Client: One serine on the target sits where the antibody's heavy and light chains meet, and both reach for it. The target is a putative transcriptional regulator from Caldibacillus debilis, possibly just one domain of it.

Target sequence: MGMGSRLRALRKENGWTIEITAQKLKLGISTYAGYEEERRTPSVPVLIKLSQLFGVSTDYLLGLTKERDIKRLEYDVSLYLTKSGLHWDGVPLTEEELRPIRNVLKLIAERKSRHL

Starting antibody Fv: VH: EVQLQESGPSLVKPSQTLSLTCSVTGDSITRRLWSWIRKFPGNKLEYMGYITYDGSASYHPSLKSRISITRDTSKNQYYLQLNSVTTEDTATYYCASFDSDVWGAGTTVTVSS VL: DIVLTQSPATLSVTPGDSVSLSCRASQSVDDDLHWYQQKSHESPRLLIKYANELESGIPSRFSGSGSGTDFTLSINSVETEDFGMYFCQQDGTNPSTFGGGTKLEIK

A model of the two together, with the target as the first chain:
Amino acid sequence: MGMGSRLRALRKENGWTIEITAQKLKLGISTYAGYEEERRTPSVPVLIKLSQLFGVSTDYLLGLTKERDIKRLEYDVSLYLTKSGLHWDGVPLTEEELRPIRNVLKLIAERKSRHL
Amino acid sequence: EVQLQESGPSLVKPSQTLSLTCSVTGDSITRRLWSWIRKFPGNKLEYMGYITYDGSASYHPSLKSRISITRDTSKNQYYLQLNSVTTEDTATYYCASFDSDVWGAGTTVTVSS
Amino acid sequence: DIVLTQSPATLSVTPGDSVSLSCRASQSVDDDLHWYQQKSHESPRLLIKYANELESGIPSRFSGSGSGTDFTLSINSVETEDFGMYFCQQDGTNPSTFGGGTKLEIK
């Protein structure tokens, strides 16, 4: 599934015509239609406009991820804090330094679950 | 290779409906956008409109009251209807891909009594 | 409607000359401007898309430049097969419109 097909699907989900979509992007009709037909490749500035209009990441448009909705991305800190090579502001952190941090976050999460 | 061929009458009387067929080979009509363009005597080109992937169409505003662009996906054809023609509709009619990289050979239609 | 004004109306040249054809839009069309060649009794042939992108199969002696309102088609070292009509088209705004054409003819 190429970027053109993803753009077409996103446009149809919004119920927009090609002309209306081009207008919303401040693009020519031929230019936007060309992206859907993959006869034209978007520049980086245009790719950003497409991401903003459709509410999807540029990685999704490029096919680098299956996750469509940036607002629904969740960052589970517990997954990141168990990874090797973790840095804070360019300073490497060791397991001995990270373990108490993970324990405090776990305690905080347990307390919040109790009050929900 | 994608090829387009127009067909239809070469002579139409004033007030009648002009009907043309574009036969498409080498690609599915549902994969691209498709256009009708005409060239008047005197080398003036006019973009008439196009049909989209789902069969909806967009038209030149001055033609909107009397033009229809439709398709039959089972025959891989799309069509032009132009109602209430006058001698001013005498032209060579082309079908083309929307991106205009592929054109039919054109068909000359004369509107005359 | 966006009016495209092509100049000159006729350009007489000798094979081997380099030429430039002008297309001027009545308002900005960004880069949604395309160039076509049409020889007698033939359908139009796309040369340049989006102001400066050479269509596949078109000789590299053809090139396009410009954006907004002022566009140029250049032919470096005209060959005998290049004589004919040249049209510009904008399709950024409905209705899509064509210029009146430039005739390139042998001197």

Consultant: That is Ser30, on a largely helical surface that also presents Arg8, Glu19, Glu37, Arg39 and Arg40. Every structure and binding effect here is a computed prediction, not a measurement. H: and L: mark the antibody's heavy and light chains, and unprefixed residues are the target's. Numbering runs sequentially along each chain. The parent sequence is the best design so far.

Client: L:Asp91, in CDR-L3, rests against Ser30 and hydrogen-bonds to it through side chain and backbone. Does the L:Asp91→Leu mutant show enhanced affinity over the parent sequence?

Consultant: No, predicted affinity is comparable, so the parent stays. Leucine keeps the backbone bond and packing, while L:Asp32 picks up bonds to Ser30, which may offset those lost from L:Asp91 and L:Tyr50.

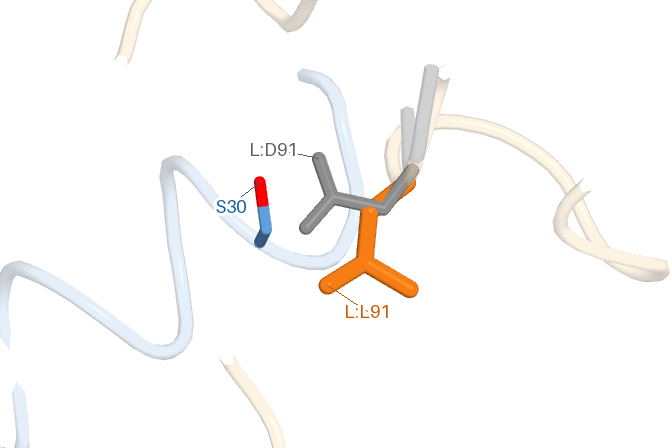
L:Asp91→Leu beside Ser30, with the old side chain gray, the new one orange and target residues blue. Throughout, dashed lines are the polar contacts of just the one model drawn; only those that persist from model to model count as bonds in the text.

Client: I'm thinking about H:Asp101→Glu, L:Asp31→Ser and L:Asn94→Val. The aspartates form salt bridges with Arg39 and Arg40 respectively, and the asparagine grazes Glu19 and Ile29. Worth it?

Consultant: Probably not; binding is predicted to fall sharply, with no reliable placement on the target. Serine cannot keep the Arg40 salt bridge, which may matter in this parent, but the edits cannot be judged separately.

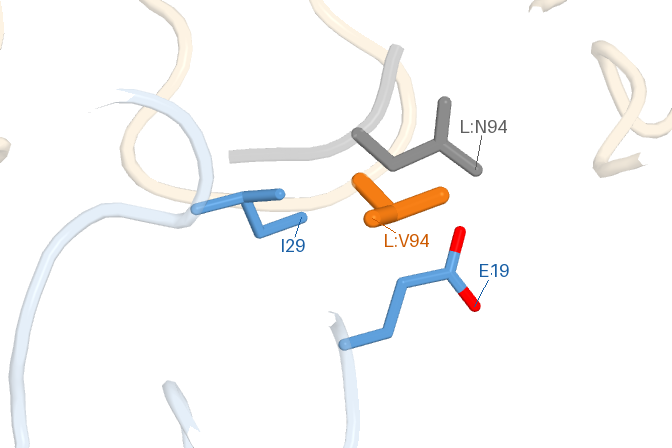
L:Asn94→Val with Glu19 and Ile29.

Client: H:Tyr53 hydrogen-bonds to Arg8, L:Asp32 bonds to Thr31, and L:Tyr50 bonds to Ser30 while lying against Thr31 and Arg40. Gain, loss or no change from H:Tyr53→Asn, L:Asp32→Tyr and L:Tyr50→Leu?

Consultant: A predicted loss. Asparagine still bonds to Arg8, but the new tyrosine reaches toward Lys26, Leu27 and Gly28, and leucine only brushes Thr31 and Arg40. A looser hold on Ser30 and Thr31 is a plausible cause.

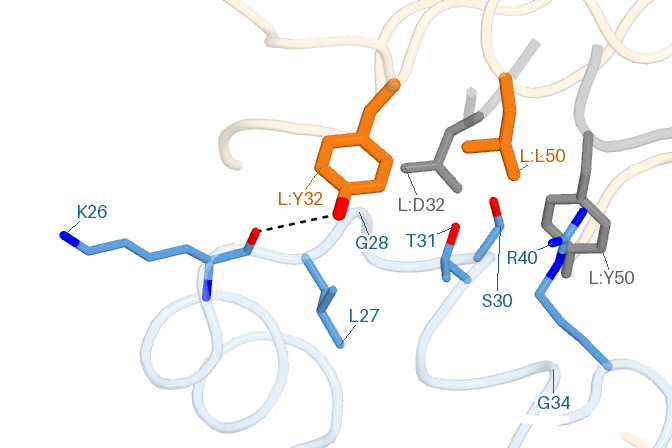
L:Asp32→Tyr and L:Tyr50→Leu with Lys26, Leu27, Gly28, Ser30, Thr31 and Arg40.

Client: H:Leu33 nestles against Ile18 and Glu37, H:Asp99 pairs with Arg39, and L:Asp32 holds Thr31. Does the mutant with H:Leu33→Gln, H:Asp99→Pro and L:Asp32→Gly enhance binding?

Consultant: No, it greatly reduces predicted binding, and no dependable complex emerges. It gives up a hydrophobic side chain, a salt bridge and hydrogen bonds at once, and proline may also distort CDR-H3.

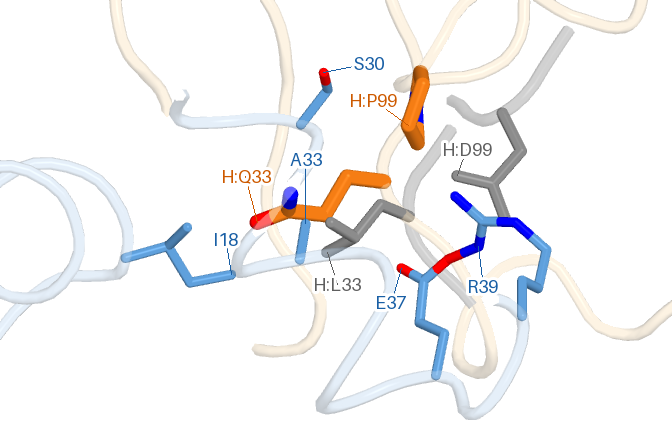
H:Leu33→Gln and H:Asp99→Pro with Ile18, Glu37 and Arg39.

Client: H:Phe98 lies on Ser30 and Ala33, H:Asp101 pairs with Arg39, and L:Gly92 bonds backbone to backbone with Ile29. Is affinity enhanced by H:Phe98→Tyr, H:Asp101→Thr and L:Gly92→Leu?

Consultant: No, predicted affinity is greatly diminished, and the binding position becomes uncertain. Threonine removes a charge facing Arg39, and the other edits add bulk where the chains approach closely. Any of them could be responsible.

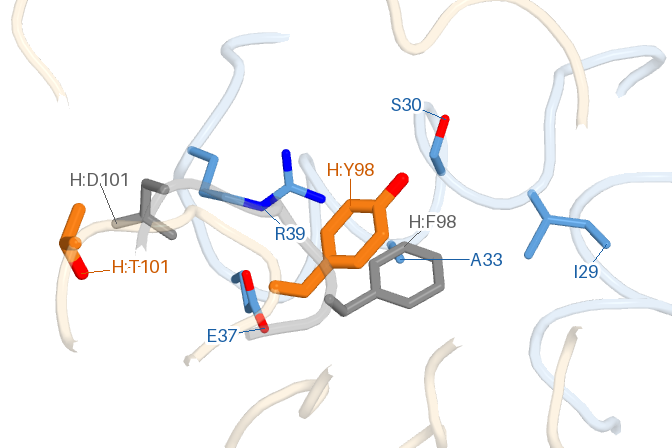
H:Phe98→Tyr and H:Asp101→Thr with Ser30, Ala33 and Arg39.

Client: What about H:Tyr53→Phe, L:Asp91→Leu and L:Thr93→Tyr? The old residues bond to Arg8, bond to Ser30 and skim Ile29, respectively. Worth it?

Consultant: Probably, yes. A gain in binding is predicted, and this mutant becomes the parent sequence. Phenylalanine loses the hydrogen bond but packs against Arg8, Glu36 and Glu37, while H:Arg32 gains a salt bridge to Glu37. L:Leu91 keeps the Ser30 backbone bond, and L:Tyr93 still only skims Ile29. The leucine alone was neutral, so broader ring packing is a reasonable guess, though no mutant isolates it.

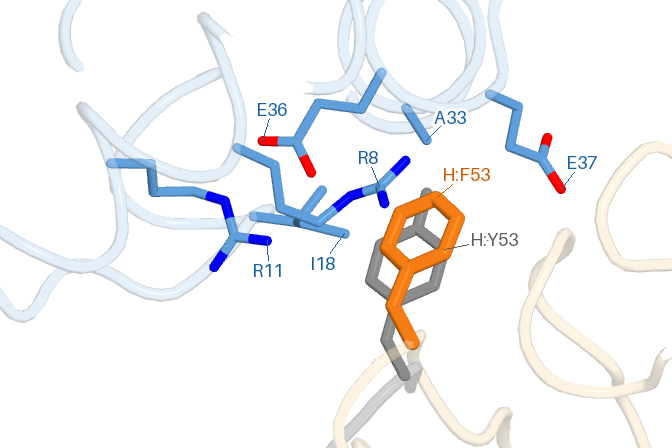
H:Tyr53→Phe with Arg8, Glu36 and Glu37.

Client: Now H:Arg32 pairs with Glu37, L:Tyr50 touches Arg40 and bonds to the Ser30 backbone, and L:Asn94 rests on Glu19. Gain, loss or no change from H:Arg32→His, L:Tyr50→Trp and L:Asn94→Ala?

Consultant: Loss, by the prediction. Histidine makes a hydrogen bond in place of the salt bridge, and alanine hardly reaches Glu19. Tryptophan spreads over Ser30, Gly34, Arg39 and Arg40, but trades the bond to the Ser30 backbone for one to its side chain. The wider contact apparently does not make up for what is lost.

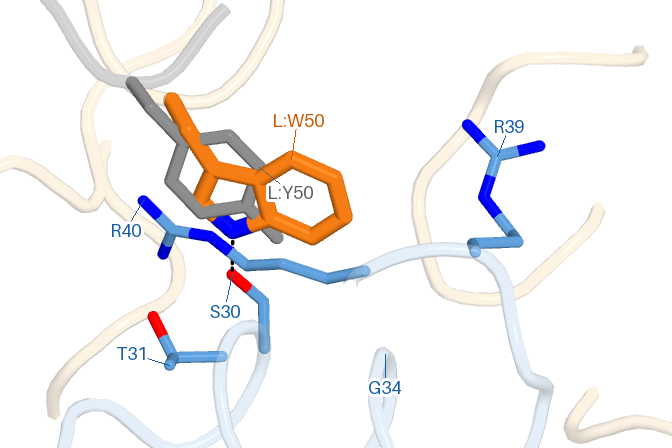
L:Tyr50→Trp with Ser30, Gly34, Arg39 and Arg40.

Client: H:Phe53 covers Arg8, Glu36 and Glu37, L:Tyr50 spans Ser30 and Arg40, and L:Tyr93 grazes Ile29. Do H:Phe53→Val, L:Tyr50→His and L:Tyr93→Phe enhance binding?

Consultant: No, they reduce predicted binding severely, leaving no convincing arrangement of the complex. Shrinking the two rings that make real contact seems a likelier cause than removing a peripheral hydroxyl.

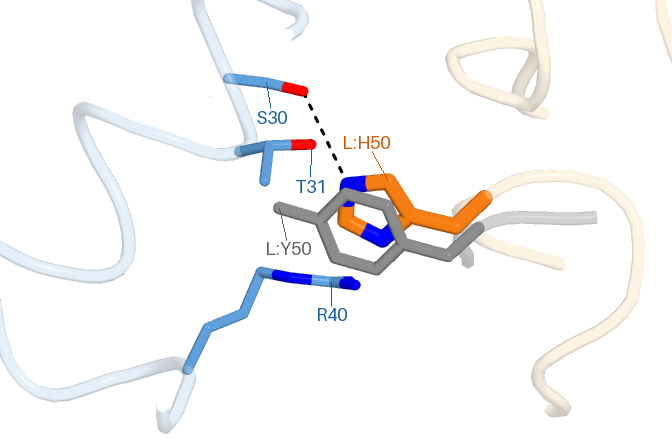
L:Tyr50→His with Ser30, Thr31 and Arg40.

Client: H:Leu33 sits on Ile18 and Glu37, H:Phe98 on Ser30 and Ala33, and L:Asp31 pairs with Arg40. Does the mutant with H:Leu33→Ile, H:Phe98→Tyr and L:Asp31→Asn show enhanced affinity?

Consultant: No, its computed affinity is much diminished, and it finds no trustworthy fit. The edits look conservative, but they move a branch point, add a hydroxyl and remove a charge. A snug interface may not tolerate that combination.

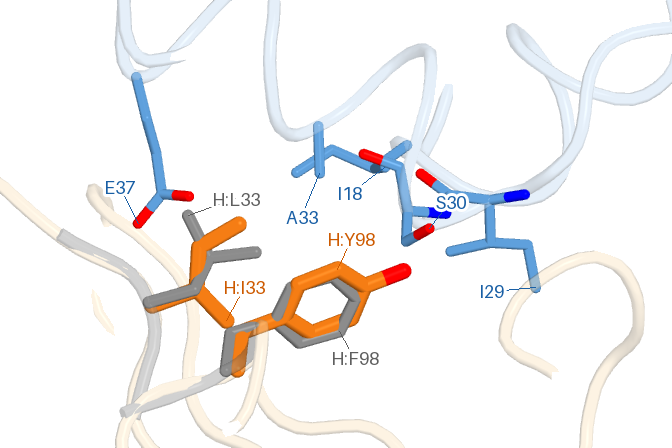
H:Phe98→Tyr and H:Leu33→Ile, laid onto the parent's pose, with Ile18, Ser30, Ala33 and Glu37.

Client: I'm considering H:Arg31→Pro, H:Tyr50→Leu and H:Phe98→Tyr. The arginine just reaches Glu37, the tyrosine brushes Ile18, Glu19 and Ile29, and the phenylalanine lies on Ser30 and Ala33. Worth it?

Consultant: Probably not; a steep fall in binding is predicted, with no settled docking. H:Phe98→Tyr keeps appearing in such mutants, suggesting little room for its hydroxyl, although it never comes alone. Proline could also bend CDR-H1.

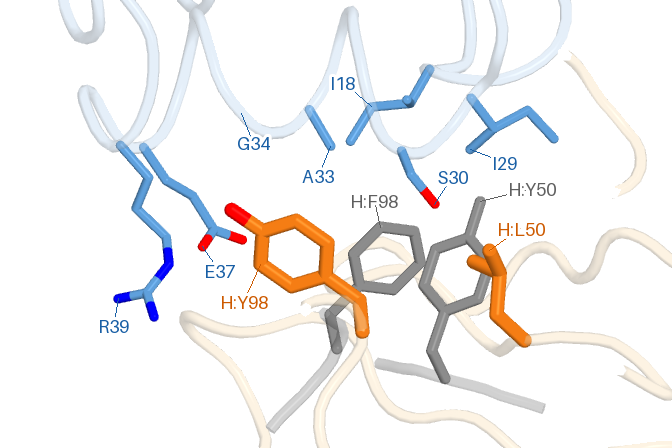
H:Phe98→Tyr and H:Tyr50→Leu with Ile18, Ile29, Ser30 and Ala33.

Client: H:Arg32 pairs with Glu37, H:Leu33 contacts Ile18 and Glu37, and L:Tyr50 contacts Ser30 and Arg40. Gain, loss or no change from H:Arg32→Tyr, H:Leu33→Asp and L:Tyr50→His?

Consultant: A large predicted loss, with the antibody's position unresolved. Aspartate would put a negative charge beside hydrophobic Ile18 and acidic Glu37, just as the neighboring positive charge disappears. That seems unfavorable, and the histidine may contribute too.

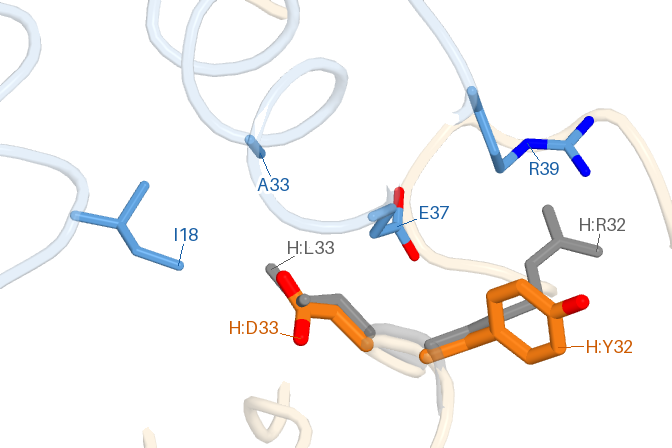
H:Leu33→Asp and H:Arg32→Tyr, laid onto the parent's pose, with Ile18, Glu37 and Arg39.

Client: H:Ser100 makes no lasting target contact, H:Asp101 pairs with Arg39, and L:Asn94 rests on Glu19. Do H:Ser100→Gly, H:Asp101→Glu and L:Asn94→Val enhance binding?

Consultant: Yes, they enhance predicted binding, and all three enter the parent sequence. Glutamate keeps the Arg39 salt bridge, valine still meets Glu19, and glycine stays clear of the target. H:Tyr50 gains packing against Glu19 and L:Tyr50 against Ser30, though H:Arg32 loses its Glu37 bridge. Perhaps glycine lets CDR-H3 accommodate the longer acid. The glutamate and valine also appeared in a much poorer mutant, so context evidently matters.

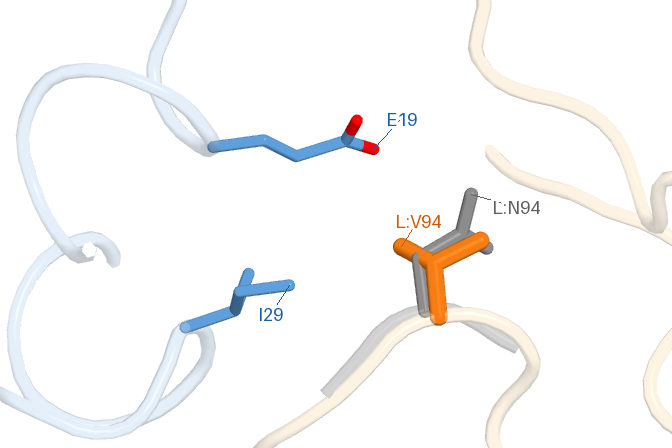
L:Asn94→Val beside Glu19 and Ile29.

Client: H:Asp99 pairs with Arg39 and sits near the like charge of Glu37. Does H:Asp99→Glu enhance affinity over the parent sequence?

Consultant: No, predicted affinity is sharply diminished. Both the salt bridge and the nearby like charge persist, so the contacts explain little. The extra methylene may crowd this spot: H:Arg32 loses its packing on Arg39, and L:Lys49 ends up near that same positive charge.

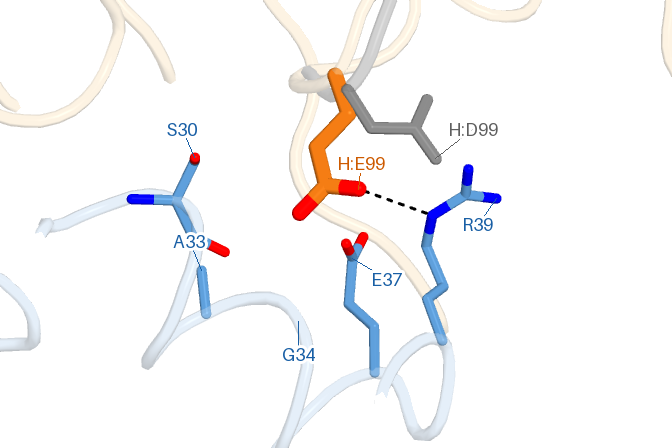
H:Asp99→Glu with Glu37 and Arg39.

Client: I'm thinking about L:Asp32→Tyr alone. The aspartate now touches Gly28 and bonds to the side chain and backbone of Ser30. Worth it?

Consultant: Probably not; binding is predicted to drop a long way. Tyrosine lies against Leu27 and Gly28 and bonds to the Gly28 backbone, abandoning Ser30. A short hydrogen-bond acceptor seems to suit this position better than a long ring.

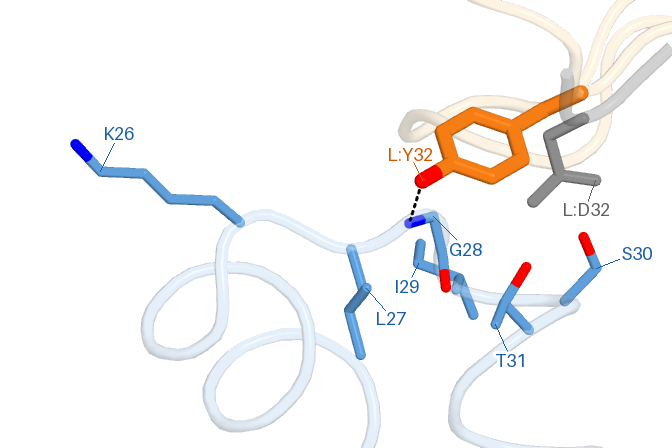
L:Asp32→Tyr with Leu27, Gly28 and Ser30.

Client: H:Phe53 touches Arg8, Ile18, Glu36 and Glu37, while L:Leu91 and L:Gly92 make backbone bonds with Ser30 and Ile29. Gain, loss or no change from H:Phe53→Trp, L:Leu91→Ile and L:Gly92→Leu?

Consultant: A heavy predicted loss, with no credible binding geometry. Branching and bulk in CDR-L3 could disrupt the backbone pairing, and both mutants carrying L:Gly92→Leu fare this way. Tryptophan may also be too large.

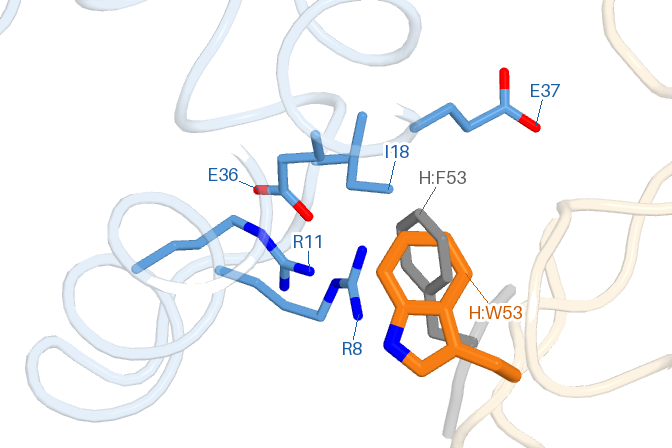
H:Phe53→Trp, laid onto the parent's pose, with Arg8, Ile18, Glu36 and Glu37.

Client: In this parent, L:Asp31 only grazes Thr31 and no longer pairs with Arg40. Does L:Asp31→Ser enhance binding?

Consultant: Yes, it enhances predicted binding, and the edit is carried forward. Serine makes no stable target contact, but L:His34 and the L:Leu91 backbone gain hydrogen bonds to Ser30. Removing an unpaired charge may let its neighbors settle. When this edit appeared earlier, in a much poorer mutant, the aspartate still had a salt bridge to lose.

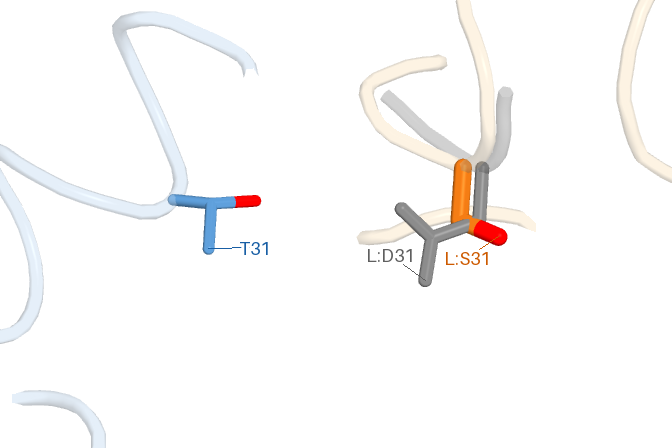
L:Asp31→Ser near Thr31.

Client: L:Tyr50 bonds to the Ser30 backbone and lies across Ser30, Thr31 and Arg40. Does the L:Tyr50→Glu mutant show enhanced affinity?

Consultant: No, predicted affinity is greatly diminished. Glutamate bonds to the Ser30 and Thr31 side chains and touches Arg40 without forming a salt bridge. L:Asp32 loses its bonds to Thr31, and L:Leu91 its backbone pairing with Ser30. The tyrosine ring probably helps hold this network in place.

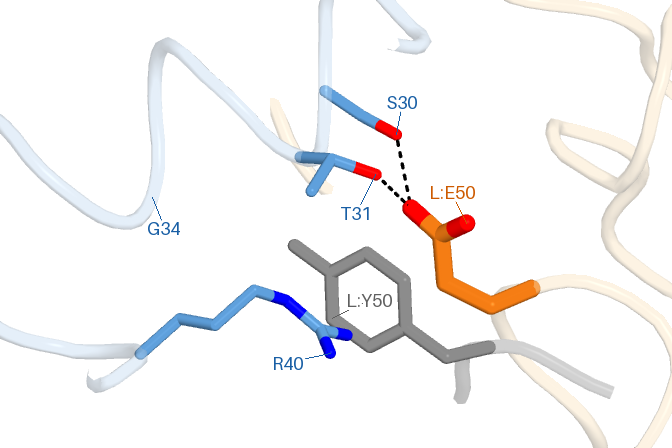
L:Tyr50→Glu with Ser30, Thr31 and Arg40.

Client: Which design comes out best overall?

Consultant: The one carrying H:Tyr53→Phe, H:Ser100→Gly, H:Asp101→Glu, L:Asp31→Ser, L:Asp91→Leu, L:Thr93→Tyr and L:Asn94→Val. It is predicted to bind far better than the start, with a confidently modelled interface.

Final sequence: VH: EVQLQESGPSLVKPSQTLSLTCSVTGDSITRRLWSWIRKFPGNKLEYMGYITFDGSASYHPSLKSRISITRDTSKNQYYLQLNSVTTEDTATYYCASFDGEVWGAGTTVTVSS VL: DIVLTQSPATLSVTPGDSVSLSCRASQSVDSDLHWYQQKSHESPRLLIKYANELESGIPSRFSGSGSGTDFTLSINSVETEDFGMYFCQQLGYVPSTFGGGTKLEIK

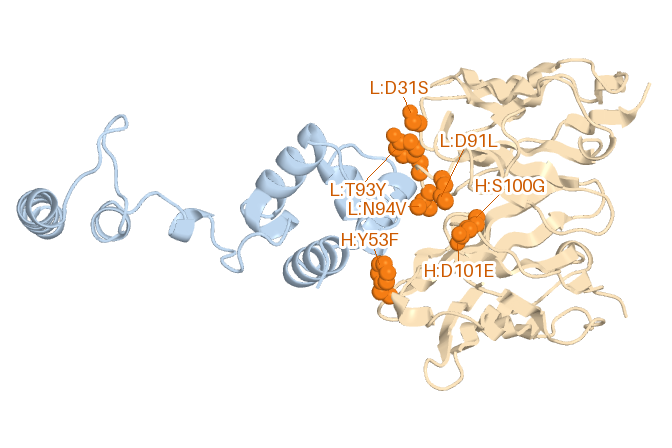
The whole final complex, with the target pale blue, the binder pale orange and side chains that differ from the start as orange spheres.

Client: So what does this target want from a binder?

Consultant: The predictions favor a close fit around Ile29, Ser30 and Thr31: a short acid at L:32, tyrosine at L:50, a hydrogen bond from L:His34, and backbone pairing through L:Leu91 and L:Gly92. Arg39 is best met by aspartate at H:99 and an acid at H:101, while Arg40 pairs with L:Glu53, leaving L:31 better as a small, neutral serine.

They also favor hydrophobic packing from H:Leu33 on Ile18 and Glu37, H:Phe53 on Arg8, Glu36 and Glu37, and H:Phe98 on Ser30 and Ala33, with H:Tyr50 and H:Ser58 hydrogen-bonding to Glu19.

The clearest things to avoid are glutamate at H:99 or L:50 and tyrosine at L:32, each costly alone. Tyrosine at H:98, leucine at L:92 and replacements for H:Leu33 also look unfavorable, though they appear only alongside other edits.